# Exploring substitutions in a minibinder against FAD synthase

The target is FAD synthase from Savagea.

Target sequence: MKVYGENELDLDGAIVTIGAFDGLHRGHQQLIQKAQQRAELWGVPLVVYTFDPPPKVFFQNKQLLTPLEEKCQFLRNMQVDYTIFARFDEKYAARSAEKFIEELQRLRPMEVWVGDDFKFGKDQRGTAHMLREHFCTHEFEEITCRAGLRISSSRIRELLEKNQQALANDLLNREAVAMIRGK

Starting binder: MSDEELRRFARELAERNGPLVERAIERERRKYGDVDVDEALEGFAIQFAKSDLIDERGHLPTEAELREYFAKRGFSFERAKERQAEAAVRRLQ

This is the structural model for those sequences.
């Protein structure tokens, strides 16, 4: 797996999936797996575009579920071809939605895959609708656990705070959660 | 199934996937130079069928599922495979 920062990668075609992917929980894994199926279909690389730190960690001081090194290893084990770790600082957070789209155009995406309610760019002005104006864009629908509850990073953080390790591991689909520390 | 029938079938699949077809042809042209569009669409017939099956079933289709897909629509999966292979060989030149 090849790793890049923002504005460092040019490709002649790719499937691109974008997200904070904090925790790489079962919902994130399903989104990435769907994008992999599309990449295999077209014989193009899969690019995972993600952030370091995740935006919610940067803005809201939320507990980090997956350290950078673990996220990188997890994506490598999923056989992702390229990962972009955009440095999410004040400068990056001030970038317009249009600048983000210009960066993505350098990959020449055949398809862009995002979760529902995906937002990007300064003040979250970028939406999946805006992505569809420039790319063949797919929104991957909400994923629930076996109990019918939505899988989310916030739900996982709550379970860890309550020491409900087994349930948190189930939503993360792995054992690594016990080693994750807030911040 | 004749080559003309496969071409018509491929065009019908392409019409359902307009933006994706545009990207696929654009990529093909960048990678291999001048491209006969009708020939390229015929070579994509299996990819478009796979795309439909992924949307319907949520996973990459098996060969048996692809054969069923073509048979239900009155077309030969074997002929589509031959055409894809012929297109692939031509691209290596």
């Amino acid at each position: 797996m090849k790793v890049y920062g923002e504005n460092e990668l040019d490709l002649d075609g790719a499937i691109v999936t974008i997200g904070a992917f904090d925790g790489l929980h079962r919902g994130h894994q399903q989104l990435i797996q769907k994008a992999q199926q599309r990449a295999e279909l077209w014989g193009v690389p899969l690019v995972v575009y993600t952030f370091d730190p995740p935006p919610k960690v940067f803005f809201q001081n939320k507990q980090l579920l997956t350290p950078l090194e673990e996220k990188c290893q997890f994506l490598r084990n999923m056989q992702v071809d390229y990962t972009i770790f955009a440095r999410f600082d004040e400068k990056y957070a001030a970038r317009s939605a249009e600048k983000f789209i210009e960066e993505l155009q350098r990959l020449r995406p055949m398809e862009v895959w995002v979760g529902d309610d995906f937002k990007f760019g300064k003040d979250q002005r970028g939406t999946a609708h805006m992505l569809r104006e420039h790319f063949c864009t797919h929104e991957f629908e909400e994923i629930t656990c076996r109990a019918g509850l939505r899988i989310s990073s916030s739900r996982i953080r709550e379970l860890l705070e309550k020491n409900q390790q087994a349930l948190a591991n189930d939503l993360l689909n792995r054992e690594a959660v016990a080693m994750i520390r807030g911040k | 199934m004749s080559d003309e029938e496969l071409r018509r079938f491929a065009r019908e699949l392409a019409e359902r996937n307009g933006p994706l077809v545009e990207r696929a042809i654009e990529r093909e042209r960048r990678k291999y130079g001048d491209v006969d569009v009708d020939e390229a669409l015929e070579g994509f017939a299996i990819q478009f069928a796979k795309s439909d099956l992924i949307d319907e079933r949520g996973h990459l289709p098996t060969e048996a599922e692809l054969r069923e897909y073509f048979a239900k629509r009155g077309f030969s999966f074997e002929r589509a495979k031959e055409r894809q292979a012929e297109a692939a060989v031509r691209r290596l030149q």

Nothing here has been measured: every structure and every effect on binding is a model's prediction.

## S51F+L60Y

In what direction, if any, would S51F+L60Y move predicted binding? Downward, so the starting design remains the incumbent, the best so far. The binder's helical Ser51 hydrogen-bonds to target Arg38, and its loop residue Leu60 rests against target Gln37 and Glu40. With two aromatics there, the binder cannot be placed reliably, perhaps because they remove that bond and crowd a polar surface.

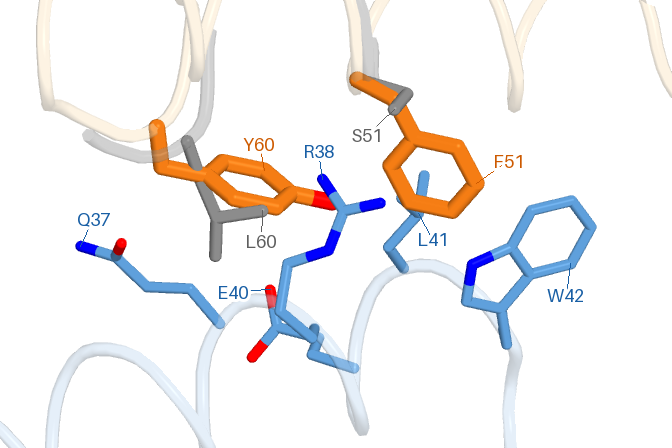
S51F+L60Y overlaid on the incumbent's pose near target Gln37, Arg38 and Glu40, with old side chains gray, new ones orange and target residues blue. Only one of the repeated predictions is pictured each time, with dashes for its possible hydrogen bonds; the text goes by what most predictions agree on, which may be fewer bonds.

## L20V+L60M

What impact would L20V+L60M have on binding strength? It is predicted to increase, making this design the incumbent. In binder helix 2, the smaller Val20 keeps leucine's contacts with target Trp42 and Glu111. Binder Met60 holds target Glu40 but lets go of Gln37, while binder Arg27 gains a hydrogen bond to the backbone of target Asp12. The helix may sit better, though neither substitution can be credited alone.

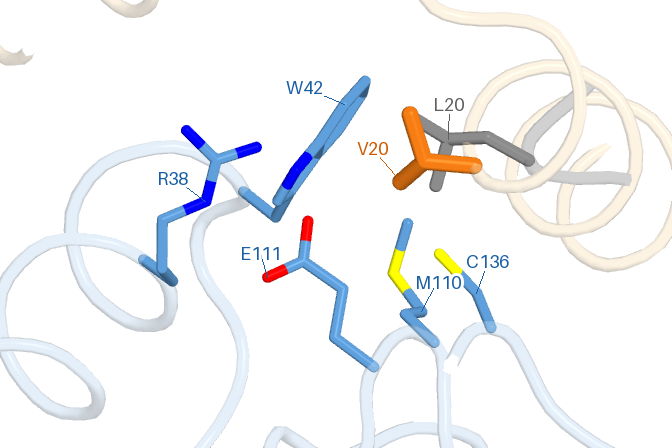
L20V beside target Trp42, Met110 and Glu111.

## V20E+I54H

Is V20E+I54H one to keep, cut or shrug at? Cut; modelled binding worsens greatly, with no dependable pose. Binder Ile54 only grazes target Lys34 and Gln37, but binder Val20 lies against target Trp42 and Glu111. A likely cost is burying a carboxylate beside another acid.

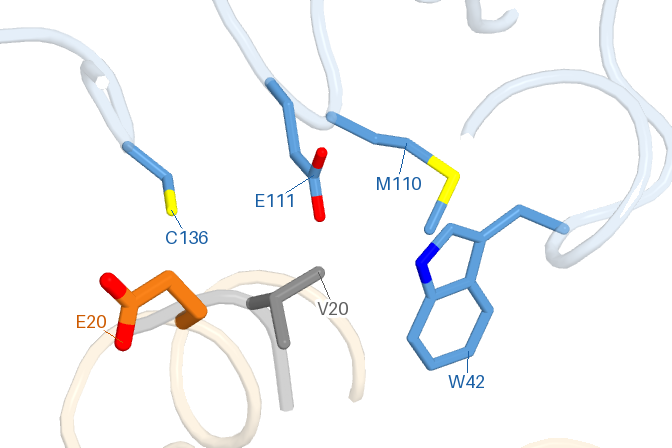
V20E overlaid near target Trp42 and Glu111.

## R23V+R27Y+R30Q+I54Y

Which way, if any, would R23V+R27Y+R30Q+I54Y shift binding? Downward in the prediction, and the binder's placement becomes uncertain. Besides the peripheral Ile54, the binder loses three helix 2 arginines: Arg23 touches target Met110, Arg27 bonds to the backbone of target Asp12, and Arg30 forms a salt bridge with that aspartate. Their reach and charge probably matter.

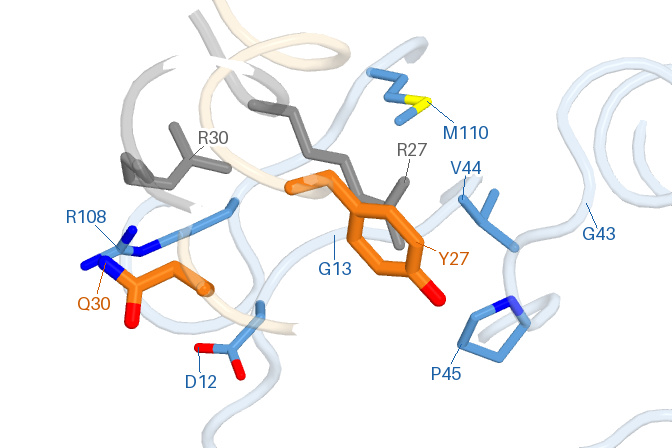
R27Y+R30Q near target Asp12, Val44 and Arg108.

## R30Y+K50Y

How would R30Y+K50Y affect binding strength? It is expected to fall steeply, and no convincing pose emerges. Tyrosine cannot reproduce the salt bridge from binder Arg30 to target Asp12. In helix 3, a rigid ring may also fit target Leu41 less well than the flexible chain of binder Lys50.

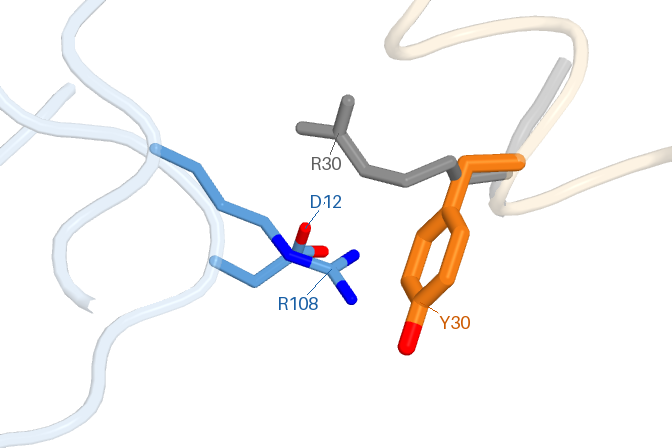
R30Y overlaid near target Asp12 and Arg108.

## H59L+M60G

What is the call on H59L+M60G: keep, cut or indifferent? Cut; predicted binding worsens and the pose is in doubt. In the binder's loop, His59 brushes target Gln37 and Met60 leans on target Glu40. Glycine leaves no side chain to lean with and may loosen the loop.

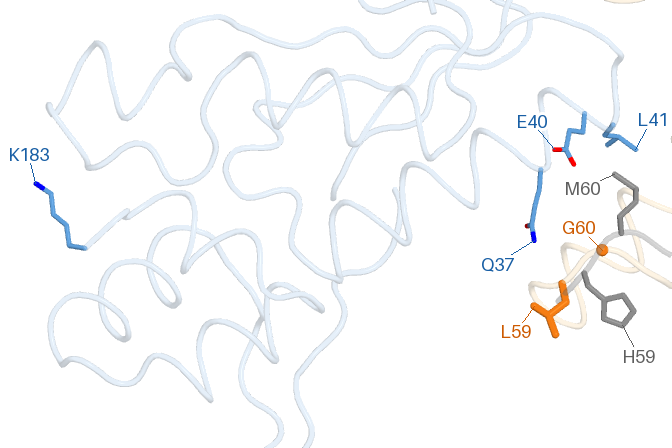
H59L+M60G near target Gln37, Glu40 and Leu41.

## P19I+I54Q

Where would P19I+I54Q take computed binding? Far downward, without a settled pose. Binder Pro19 sits against target Cys136, and binder Ile54 only just reaches target Lys34 and Gln37. These modest contacts do not explain so large a loss.

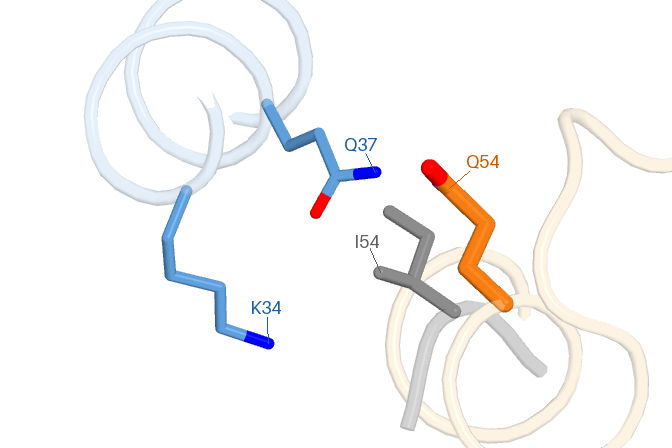
I54Q overlaid near target Lys34 and Gln37.

## R30N+K50Q

What would R30N+K50Q do to binding strength? It decreases sharply in the model, which cannot place the binder with confidence. Neutral amides replace binder Arg30, paired with target Asp12, and binder Lys50, lying along target Leu41. Amides fare as poorly as tyrosines, suggesting that at least one position needs a long, positive side chain.

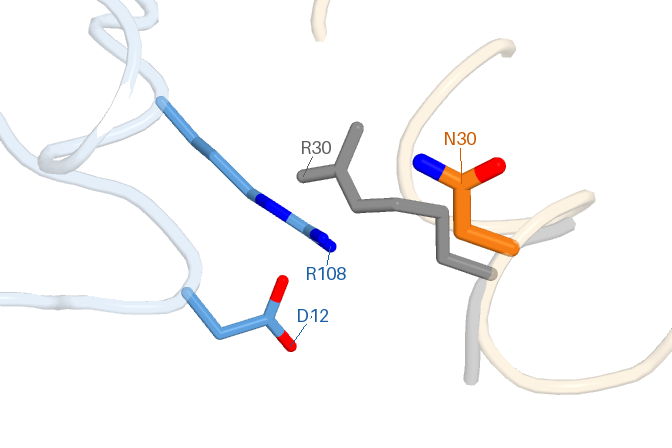
R30N overlaid beside target Asp12 and Arg108.

## R23L+R27L

Should R23L+R27L stay, go or count as neutral? It goes; predicted binding is much worse, with no trustworthy pose. Leucine could plausibly replace binder Arg23 against target Met110, but its side chain cannot donate the hydrogen bond that binder Arg27 gives to the backbone of target Asp12. Hydrophobic contact alone seems insufficient here.

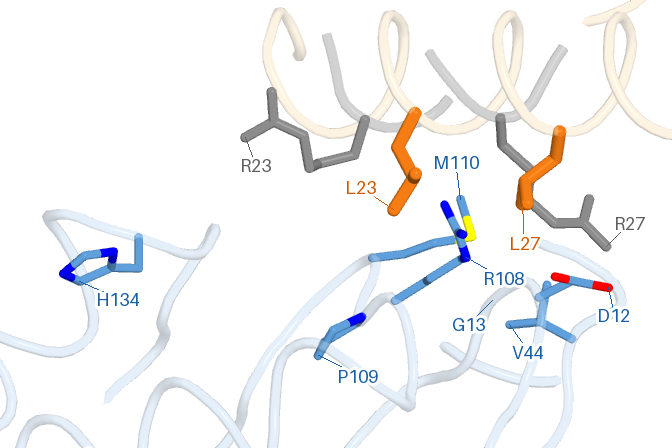
R23L+R27L near target Asp12, Val44 and Met110.

## Q47G+Q93R

In what direction, if any, would Q47G+Q93R move binding? Steeply downward in the prediction, leaving the pose unresolved. The binder's terminal Gln93 has no lasting target contact, whereas its Gln47 covers target Leu41 and Trp42. Glycine removes that cover and tends to destabilize helices, making it the likelier cause.

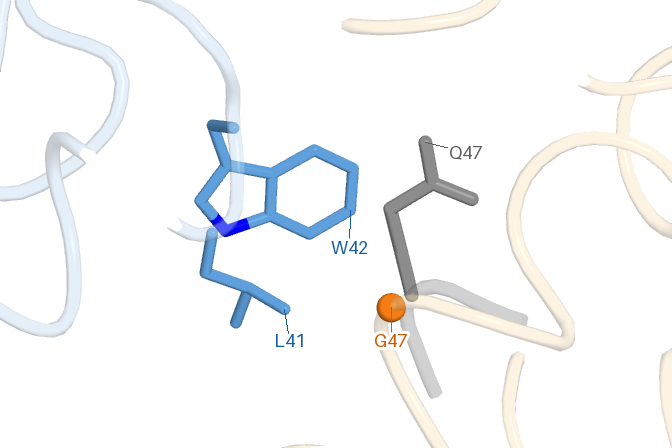
Q47G overlaid near target Leu41 and Trp42.

## V20K+F44L

How would binding strength respond to V20K+F44L? It is predicted to drop greatly, and no clear pose remains. Binder Phe44 only skims target Trp42, while binder Val20 nestles against it. Lysine could in principle pair with target Glu111, yet designs with either charge at position 20 now fare badly, hinting at a nonpolar preference.

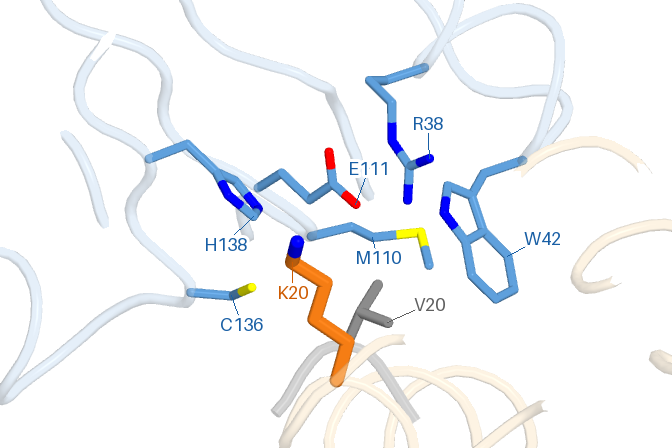
V20K overlaid near target Trp42, Met110 and Glu111.

## K31R+Q47K

Keep, cut or indifferent for K31R+Q47K? Keep; modelled binding improves, and this design becomes the incumbent. Binder Lys47 stays against target Trp42 and hydrogen-bonds to the backbone of target Leu41, which glutamine simply touched. Binder Val20 also picks up target Met110. Since binder Arg31, like the lysine before it, hardly reaches target Asp12, Lys47 is the more plausible contributor, though it is not tested alone.

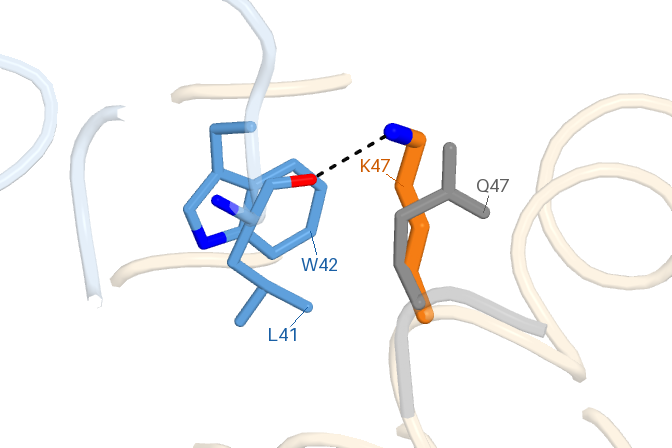
Q47K beside target Leu41 and Trp42.

## V20E+S51W

Which way would V20E+S51W send predicted binding? A long way down, with no reliable placement. Binder position 20 again takes a charge where valine meets target Trp42, Met110 and Glu111. Meanwhile, a bulky tryptophan replaces binder Ser51, the hydrogen-bond partner of target Arg38. Either could account for the loss.

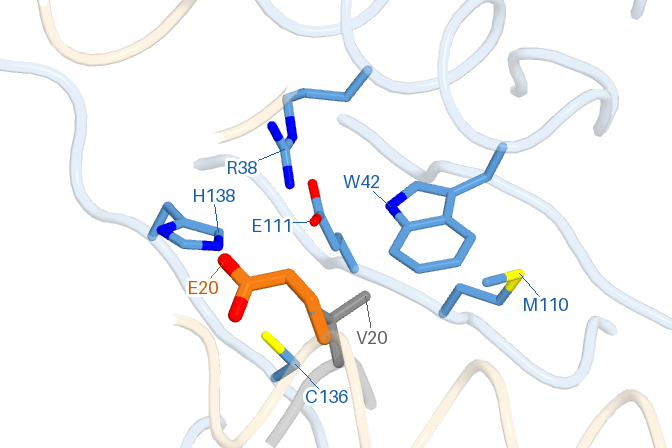
V20E overlaid among target Arg38, Trp42, Met110 and Glu111.

## R29E+D34P+G43A+F44M

What impact would R29E+D34P+G43A+F44M have on binding strength? It is computed to rise, and all four substitutions pass into the incumbent. Binder positions 29, 34 and 43 make no consistent target contact before or after, and Met44 touches target Trp42 less than phenylalanine did. The contacts do not explain the gain; proline might stiffen the loop, and alanine might steady helix 3.

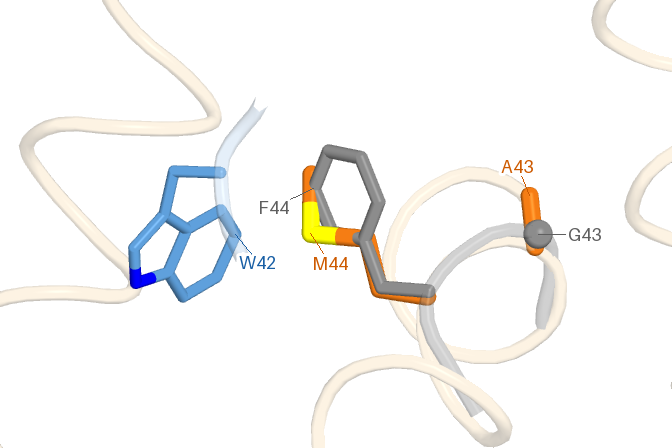
G43A+F44M near target Trp42.

## K47Q+M60F

Is K47Q+M60F worth keeping, better cut, or immaterial? Cut; expected binding worsens greatly. The binder adopts a different pose, giving up the hold of Lys47 on target Leu41 and Trp42 and of Met60 on target Glu40. Its Gln47 now meets target Lys2 and Tyr4 and bonds backbone to backbone with Val3, while its Phe60 meets target Val3, Tyr4, Gly5 and Phe85. New contacts on another surface need not signal a better design.

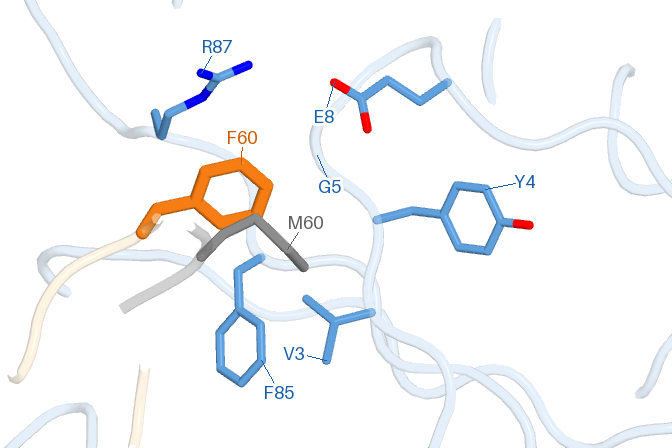
M60F near target Val3, Tyr4 and Phe85, with the earlier binder laid onto this design's pose.

## P19E+A45L

In what direction, if any, would P19E+A45L move predicted binding? Upward, giving a new incumbent. Binder Glu19 touches target Cys136 as proline did, and position 45 still has no regular target contact. Binder Met44 now settles against target Trp42 as binder Phe48 loses that contact. Both new residues favor helices, so the benefit may be structural.

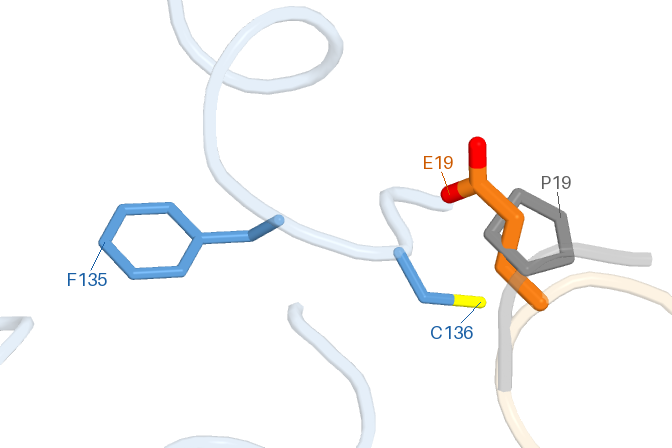
P19E beside target Phe135 and Cys136.

## E19D+R23E

How would E19D+R23E change binding strength? It is predicted to decrease sharply, so the incumbent stands. Binder Asp19 still touches target Cys136, and binder Glu23 still touches target Met110, so contacts alone offer no explanation. Aspartate's weaker helix preference or the charge reversal at position 23 may be responsible.

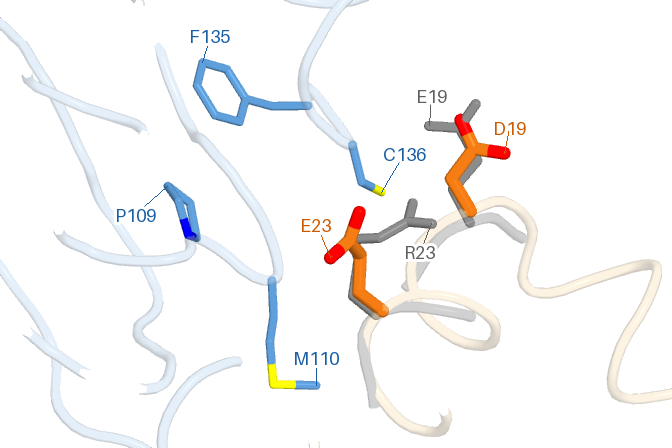
E19D+R23E near target Met110 and Cys136.

## L20V+L60M+K31R+Q47K+R29E+D34P+G43A+F44M+P19E+A45L

The best design carries these substitutions and is predicted to bind far better than the start, with a confidently modelled interface.

Final binder: MSDEELRRFARELAERNGEVVERAIEREERRYGPVDVDEALEAMLIKFAKSDLIDERGHMPTEAELREYFAKRGFSFERAKERQAEAAVRRLQ

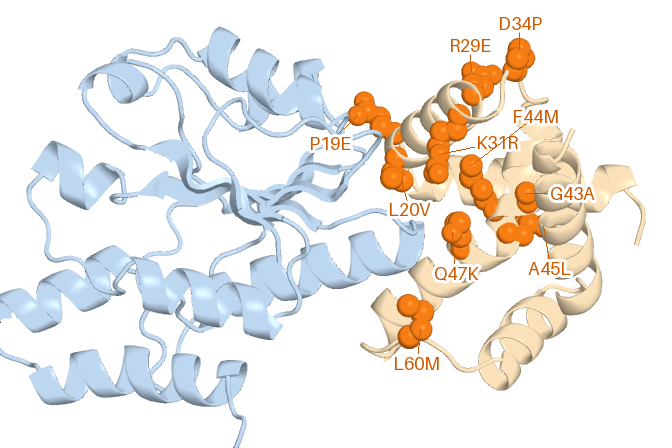
The whole final complex, with the target pale blue, the binder pale orange and side chains that differ from the start as orange spheres.

The predictions favor a binder that surrounds target Trp42 and Leu41 with nonpolar surface. Binder Val20, Ala24 and Met44 meet the tryptophan, and position 20 appears to need a compact, uncharged side chain. Long, flexible chains suit helix 3, where binder Lys50 lies along target Leu41 and binder Lys47 both covers Trp42 and bonds to the Leu41 backbone.

Around that patch, they favor polar anchors: binder Arg27 and Arg30 for target Asp12, a small Ser51 for target Arg38, and Asp55 in a salt bridge with target Lys34. Binder Glu19 and Arg23 extend the contact to target Cys136 and Met110.

They disfavor designs that put a charge at binder position 20, aromatics at 51 or 60, or glycine at 47 or 60, as well as those that replace Arg23, Arg27, Arg30 or Lys50. Because every design changes several residues at once, each of these preferences remains an inference.